The target is a hemerythrin domain-containing protein from a Gammaproteobacteria bacterium.

Target sequence: MSSDHKRCDGFFLDAEKAASKDDWPATQQAYQEFYPSMELHFTMEEKVLFPAFEQAQGSEMGPTQVMRHEHEQMRGLMRSMQNALDAEDKDTFLGEAETLLMFMQQHNAKEEMMLYPMADQLLADKSNQVISEMQTLAEE

Starting nanobody, numbered sequentially along the chain: QVQLQESGGGLVQAGGSLRLSCAVSGITFSGGEFYWYRQAPGKQRELVAIILSYSFTFYADSAKGRFTISRDNTKNTVYLQMDNLKPEDTAVYYCNAPYRYRMYWGQGTQVTVSS

Co-folded model of the target and the binder:
């Protein structure tokens, strides 16, 4: 999961760099790599990892509730950035990109420092099943 | 209006301790998440510690075992207790809070650790 964060970050930075140079075709190309990759990441967590974590913990109260909320916040920014890209609105795109980058960094830090280690501990018996289910979603 | 105000920085000898404070206004504090970052000269800003709304706390490897983040919901204040300080901890320390699709930062407080 943490390597997936680095992959998504790479696509995002490529889009930001291209937009700063007013290269809108390159921005669109990079953002079209970023957007589906990030949505897949959210989906693997929301459909496989978070339910498995919540079931093993016996409660939905805790870190997965926070992570689900942050996914929706980031989806909102991602949609707004797509609109700015379509309009070639540089100031809006780059301003929202800066905000989304910070949300991504904080979200990813909480997952890497807290959620994933907790999941490794709670799901040790089921780790192969969880990984396999996420890999199945990634192949779609 | 959201405001974050850091204080408590200063000069301290290696091995010493400091307690940083971040006074928070303009957001719902008890439901908020708060972060300490630091930035040394010529380096990128780096995460130090996280505290969530239920007082769950997390630390960067460089801070584990030496720093403690905490919150006082009655004073709307976040703290960073820094023990066993090292010269490598010299930086401007920033308090940060995400709120309603925005990132809010304090102005920073300088911590200087002499050898």
């Amino acid at each position: 999961m943490s390597s997936d964060h680095k992959r998504c970050d790479g696509f995002f930075l490529d889009a930001e760099k291209a937009a700063s140079k007013d290269d809108w075709p390159a921005t669109q190309q990079a953002y079209q790599e970023f957007y589906p990759s990030m949505e897949l990441h959210f989906t693997m967590e929301e459909k496989v990892l978070f339910p498995a974590f919540e079931q093993a913990q016996g409660s939905e109260m805790g870190p997965t509730q926070v992570m689900r909320h942050e996914h929706e916040q980031m989806r909102g920014l991602m949609r707004s950035m797509q609109n700015a890209l379509d309009a070639e609105d540089k100031d809006t795109f780059l301003g929202e990109a800066e905000t989304l980058l910070m949300f991504m960094q904080q979200h990813n830090a909480k997952e890497e420092m807290m959620l994933y280690p907790m999941a490794d501990q709670l799901l040790a018996d089921k780790s192969n099943q969880v990984i396999s289910e996420m890999q199945t979603l990634a192949e779609e | 209006q959201v405001q974050l105000q850091e204080s408590g920085g200063g000069l301290v000898q290696a091995g010493g301790s400091l307690r940083l404070s971040c006074a928070v206004s303009g957001i719902t504090f008890s439901g908020g998440e708060f972060y300490w970052y630091r930035q040394a000269p010529g380096k990128q800003r780096e995460l130090v510690a996280i505290i969530l709304s239920y007082s769950f706390t997390f630390y960067a490897d460089s801070a584990k075992g030496r720093f403690t983040i905490s919150r006082d919901n009655t004073k709307n204040t976040v703290y960073l207790q820094m023990d066993n300080l090292k010269p490598e901890d010299t930086a401007v320390y920033y308090c940060n809070a995400p709120y309603r699709y925005r990132m809010y930062w304090g102005q920073g407080t300088q911590v200087t650790v002499s050898s």

All structures and outcomes here were computed, and none was measured in an assay.

Trial 1 made F58Y in the binder's CDR2, where the phenylalanine lay against the target's M113 and M114. The variant was predicted to bind more loosely than the starting design. It could not be placed reliably, so its contacts were unknown. A hydroxyl may have been awkward beside two methionines in this version of the interface.

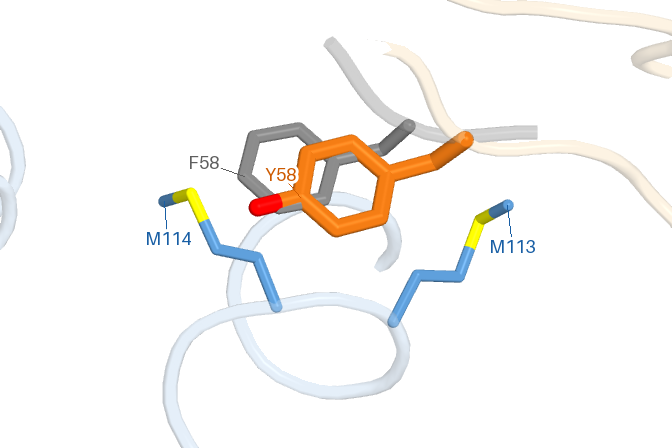
F58Y beside the target's M113 and M114, with the old side chain gray, the new one orange and target residues blue. In every panel, a dashed line is a polar contact in that particular model; only those that persist from model to model count as bonds in the text.

Trial 2 combined I50V+F58Y+P98D. Besides F58's methionine contacts, I50 in CDR2 had rested on the target's K110, and P98 in CDR3 on the target's F103. Of the two designs, the better predicted binder was the starting one. The variant's position was uncertain. F58Y had already lost alone, so the cost, if any, of a shorter side chain at 50 or a charge at 98 was unclear.

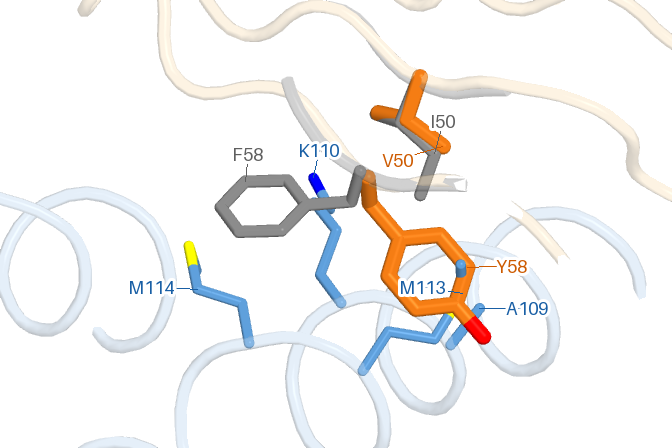
I50V and F58Y, overlaid on the earlier pose, with the target's A109, K110, M113 and M114.

Trial 3 tried Y35F in CDR1. The tyrosine leaned on the target's Q106 and hydrogen-bonded to its K110. With this edit, predicted binding was reduced. No dependable structure emerged, but phenylalanine lacks only the hydroxyl, which suggested that the bond to K110 mattered.

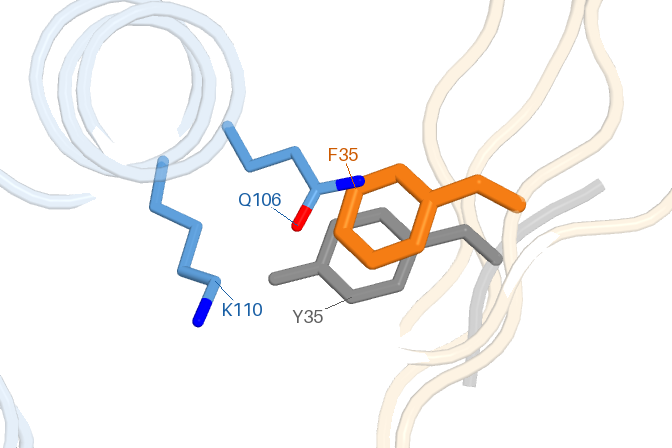
Y35F with the target's Q106 and K110.

Trial 4 made E33Q, also in CDR1. The glutamate formed a salt bridge with the target's K110 but sat close to the like charge of its E70. The computed effect on binding was favorable. Q33 hydrogen-bonded to both residues, while the binder's F58 lost contact with the target's M113. A neutral amide can donate and accept hydrogen bonds, so it probably relieved the repulsion while keeping hold of the lysine. E33Q was carried forward.

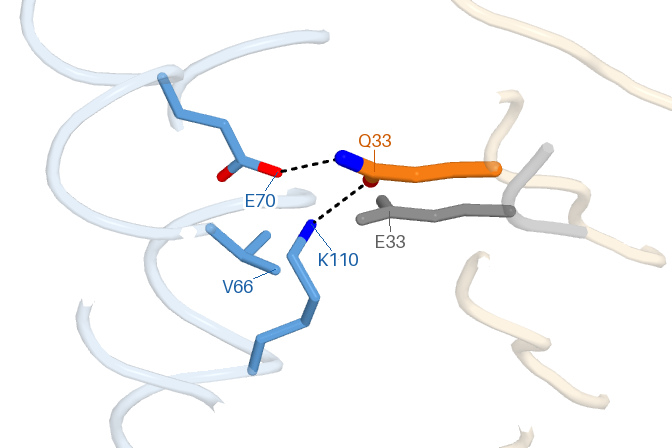
E33Q among the target's V66, E70 and K110.

Trial 5 tested Y35Q, replacing the tyrosine that met the target's Q106 and K110. Against the best design so far, the variant showed a large loss in predicted affinity. Its placement was unresolved. Glutamine can hydrogen-bond but lacks the ring's flat surface and reach. Taken with Y35F, this implied that both ring and hydroxyl contributed.

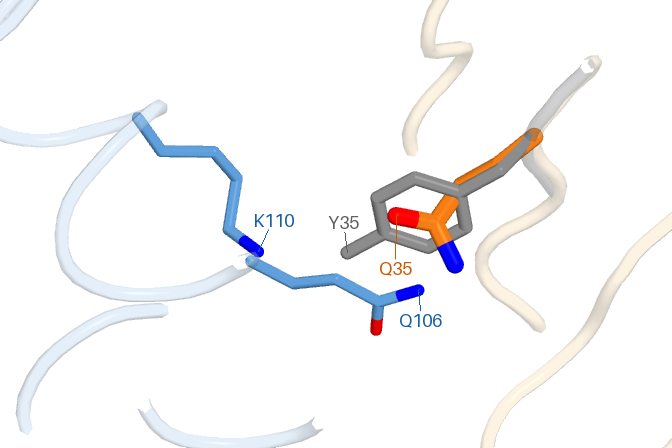
Y35Q, overlaid on the earlier pose, with the target's Q106 and K110.

Trial 6 applied Q33D to the glutamine bridging the target's E70 and K110. In a word, the prediction was worse. The model gave no trustworthy contacts. Aspartate presumably restored a negative charge near E70, on a side chain perhaps too short to reach K110 well.

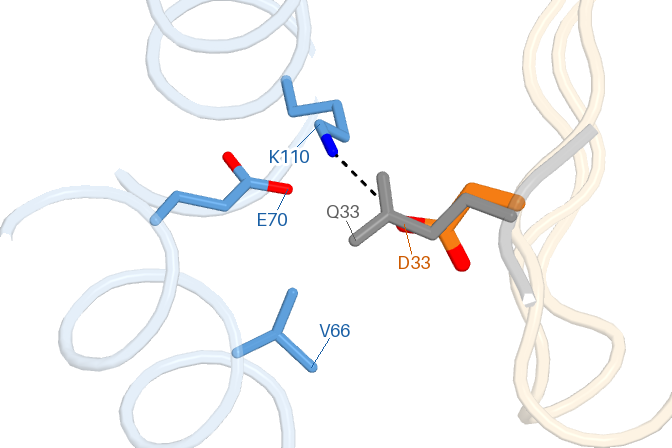
Q33D with the target's V66, E70 and K110.

Trial 7 returned to F58Y, now with Q33 present and F58 lying against only the target's M114. The variant was predicted to bind about as tightly as the best design so far. Y58 met M113 instead, and the binder's Y101 lost contact with the target's G76. Trading one methionine for the other may have balanced out. The contrast with trial 1 suggested that the hydroxyl's cost depended on the surrounding design. The edit was not kept.

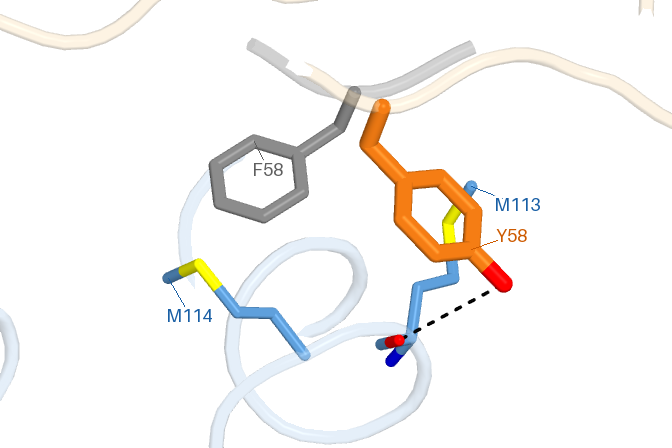
F58Y against the target's M113 and M114.

Trial 8 made Y101T in CDR3, where the tyrosine covered the target's Q73, G76 and L77. Between the variant and the best design so far, neither was clearly the better predicted binder. T101 retained only the L77 contact, so the ring's broader coverage appeared dispensable. Y101 stayed.

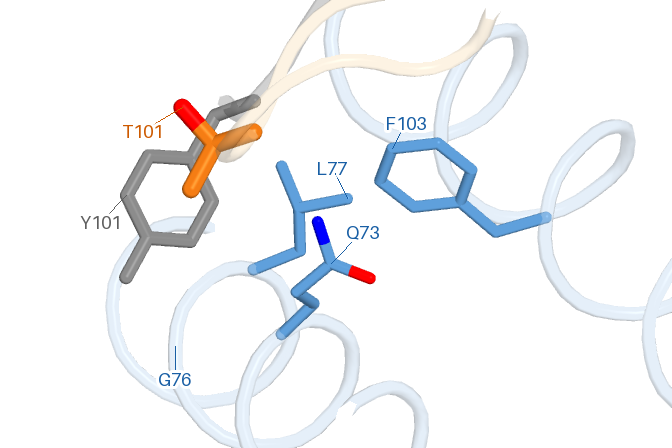
Y101T near the target's Q73, G76, L77 and F103.

Trial 9 tried L52H in CDR2, where the leucine rested against the target's K110. With it applied, binding was expected to weaken. The variant had no settled position. Leucine probably suited the hydrocarbon stretch of the lysine better than a rigid, polar imidazole did.

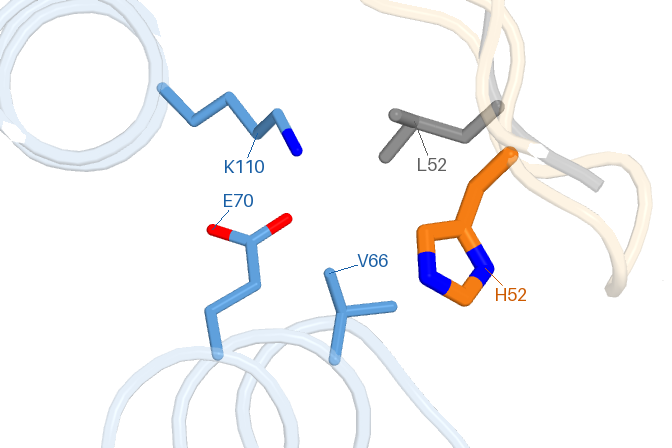
L52H with the target's V66, E70 and K110.

Trial 10 combined Q33L+Y35S+M103S. Q33 had bonded to the target's E70 and K110, and Y35 had engaged its Q106 and K110. The binder's M103, in CDR3, had nestled against the target's M102, F103 and Q106. The predicted effect was strongly detrimental. No reliable complex was obtained. The edits removed hydrogen-bonding groups and nonpolar bulk together, and none could be blamed individually.

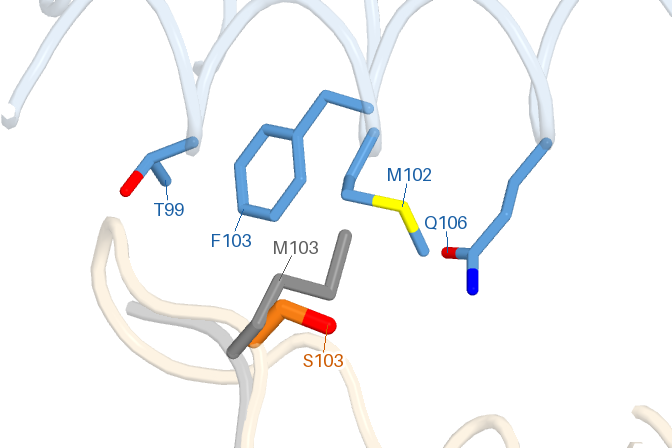
M103S, overlaid on the earlier pose, with the target's T99, M102, F103 and Q106.

Trial 11 made F58L+N96R+R102G. F58 lay on the target's M114. In CDR3, N96 hydrogen-bonded to the target's Q106, and R102 only grazed its T99 and F103. The variant suffered a large drop in computed affinity. Its contacts could not be established. Arginine may have crowded the space by Q106, and glycine may have loosened the loop, but the edits were not separated.

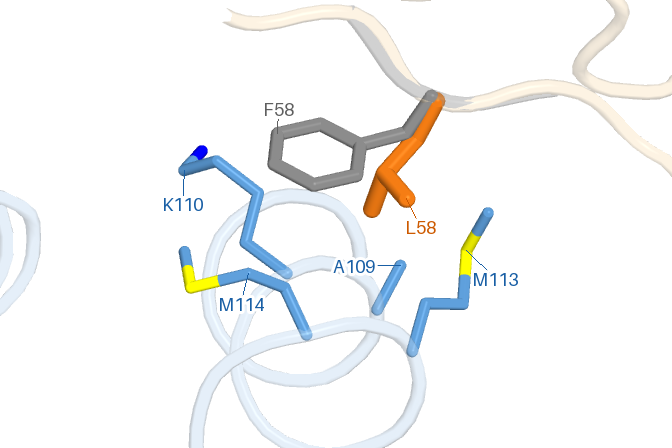
F58L, overlaid on the earlier pose, with the target's A109, K110, M113 and M114.

Trial 12 tested Y101I, again replacing the ring over the target's Q73, G76 and L77. The modelled verdict was worse. I101 merely brushed the target's Q73, T99 and F103, while the binder's Y54 gained contact with the target's G62. Losing the L77 contact, which threonine had kept, might have mattered in this design, though the evidence was thin.

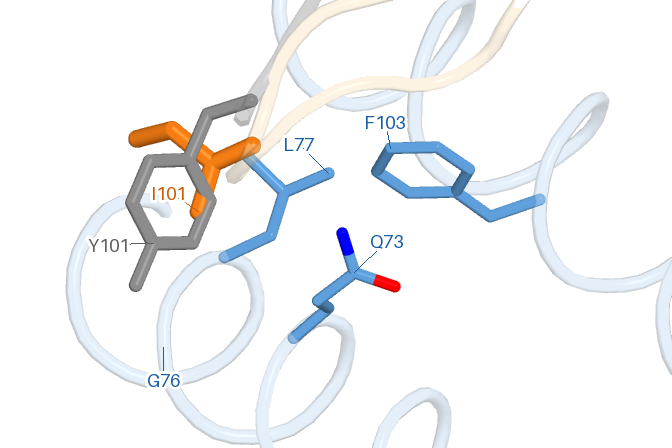
Y101I near the target's Q73, G76, L77 and F103.

Trial 13 applied Q33R to the link with the target's E70 and K110. The variant was predicted to bind far more loosely. It could not be positioned with any certainty. Arginine might have paired with E70, but it was bulky and brought a positive charge toward K110. With glutamate, aspartate and arginine all behind glutamine, this site seemed to prefer a neutral polar group.

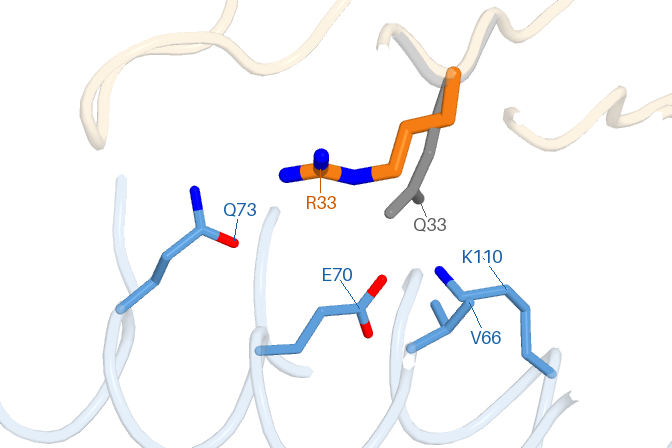
Q33R, overlaid on the earlier pose, with the target's V66, E70, Q73 and K110.

Trial 14 made M103F, replacing the binder methionine that sat against the target's M102, F103 and Q106. Compared with the best design so far, the variant was the better predicted binder. The new ring kept those contacts and added the target's T99. The binder's Y37 gained the target's M102, and its Y101 exchanged the target's G76 for the target's F103, which the binder's P98 no longer touched. A broad, rigid ring probably filled this largely nonpolar patch better than a flexible methionine. M103F was carried forward.

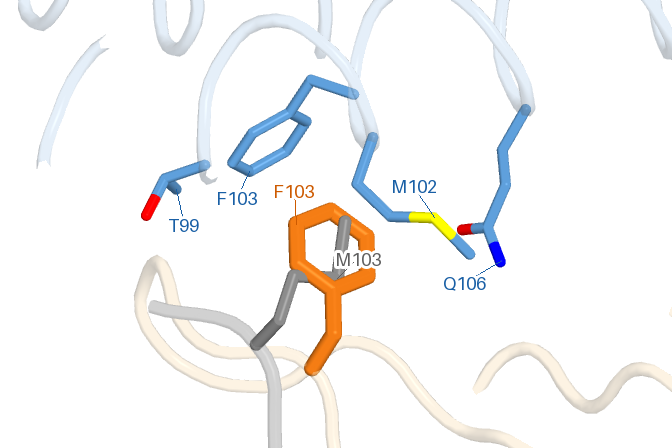
M103F against the target's T99, M102, F103 and Q106.

Trial 15 combined F56L+F58A+Y101I. F56, in CDR2, lay on the target's G62 and P63, F58 on its M114, and Y101 on its Q73 and F103. With these edits, predicted binding was greatly enhanced. L56 kept G62 and P63 and added M114, A58 met both M113 and M114, and I101 only skimmed the target's T99 and F103. The binder's I50 gained the target's A109 and M113, while the binder's F103 lost T99. Smaller side chains may have let CDR2 settle closer to the helix bearing those methionines. Y101I had lost alone in an earlier design, but no edit here could be credited separately. All three were carried forward.

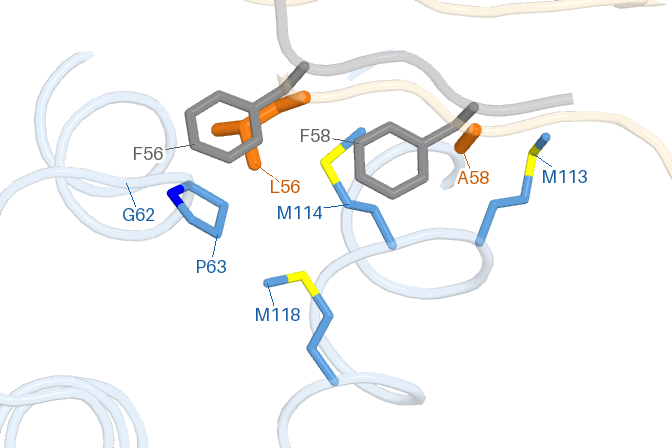
F56L and F58A with the target's G62, P63, M113, M114 and M118.

Trial 16 made Y35W+A58Y+F103P. Y35 engaged the target's Q106 and K110, A58 its M113 and M114, and the binder's F103 the target's M102, F103 and Q106. The effect on modelled binding was severely detrimental. The variant's placement was too doubtful to interpret. Losing the hydroxyl at 35, restoring bulk at 58 and swapping the aromatic ring at 103 for a backbone-constraining proline were all plausible causes.

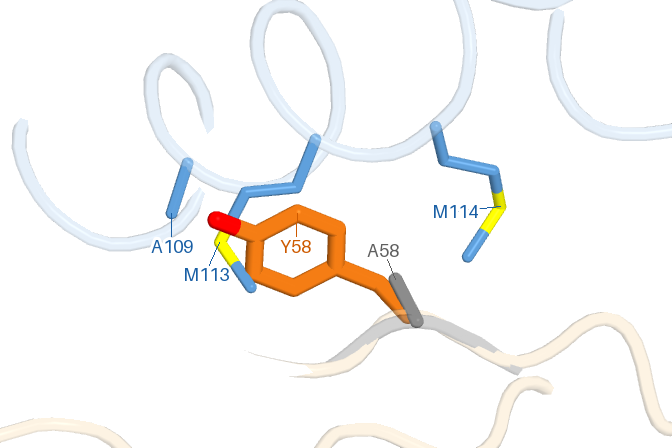
A58Y, overlaid on the earlier pose, with the target's A109, M113 and M114.

The best design overall came from trial 15 and carried E33Q+F56L+F58A+Y101I+M103F. It was predicted to bind far better than the start, with a confidently modelled interface.

Final sequence: QVQLQESGGGLVQAGGSLRLSCAVSGITFSGGQFYWYRQAPGKQRELVAIILSYSLTAYADSAKGRFTISRDNTKNTVYLQMDNLKPEDTAVYYCNAPYRIRFYWGQGTQVTVSS

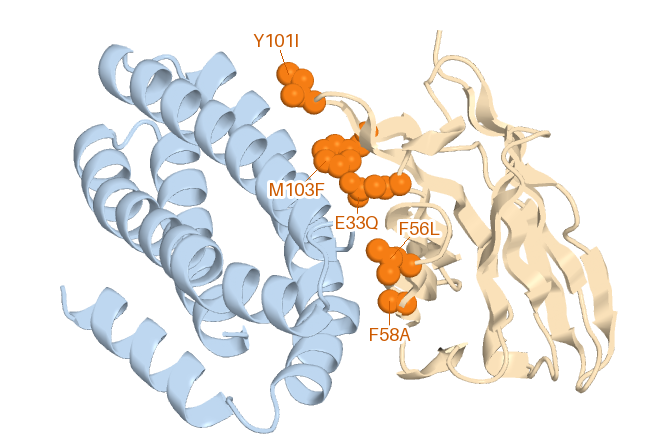
The final complex, with the target pale blue, the binder pale orange and side chains differing from the start as orange spheres.

The predictions favored a polar center on the target's E70, Q106 and K110, flanked by nonpolar contacts. The binder did best with a neutral amide at 33, between E70 and K110, and tyrosine at 35, against Q106 and K110. Its Y37 and N96 also hydrogen-bonded to Q106, though neither was tested alone. On one flank, the favored aromatic ring at binder position 103 covered the target's M102, F103 and Q106, with the binder's Y37 and W105 also against M102. On the other, the binder's aliphatic L47, I50, L52, L56 and A58 together covered the target's G62, P63, A109, K110, M113 and M114, although the smaller residues at 56 and 58 were supported only as part of a combined change. Binder position 101 seemed peripheral and dependent on context, and the target's Q73 was ultimately held by a backbone hydrogen bond from the binder's R100. The predictions argued against either charge at 33, losing the ring or hydroxyl at 35, and histidine at 52, and they showed no benefit from tyrosine at 58.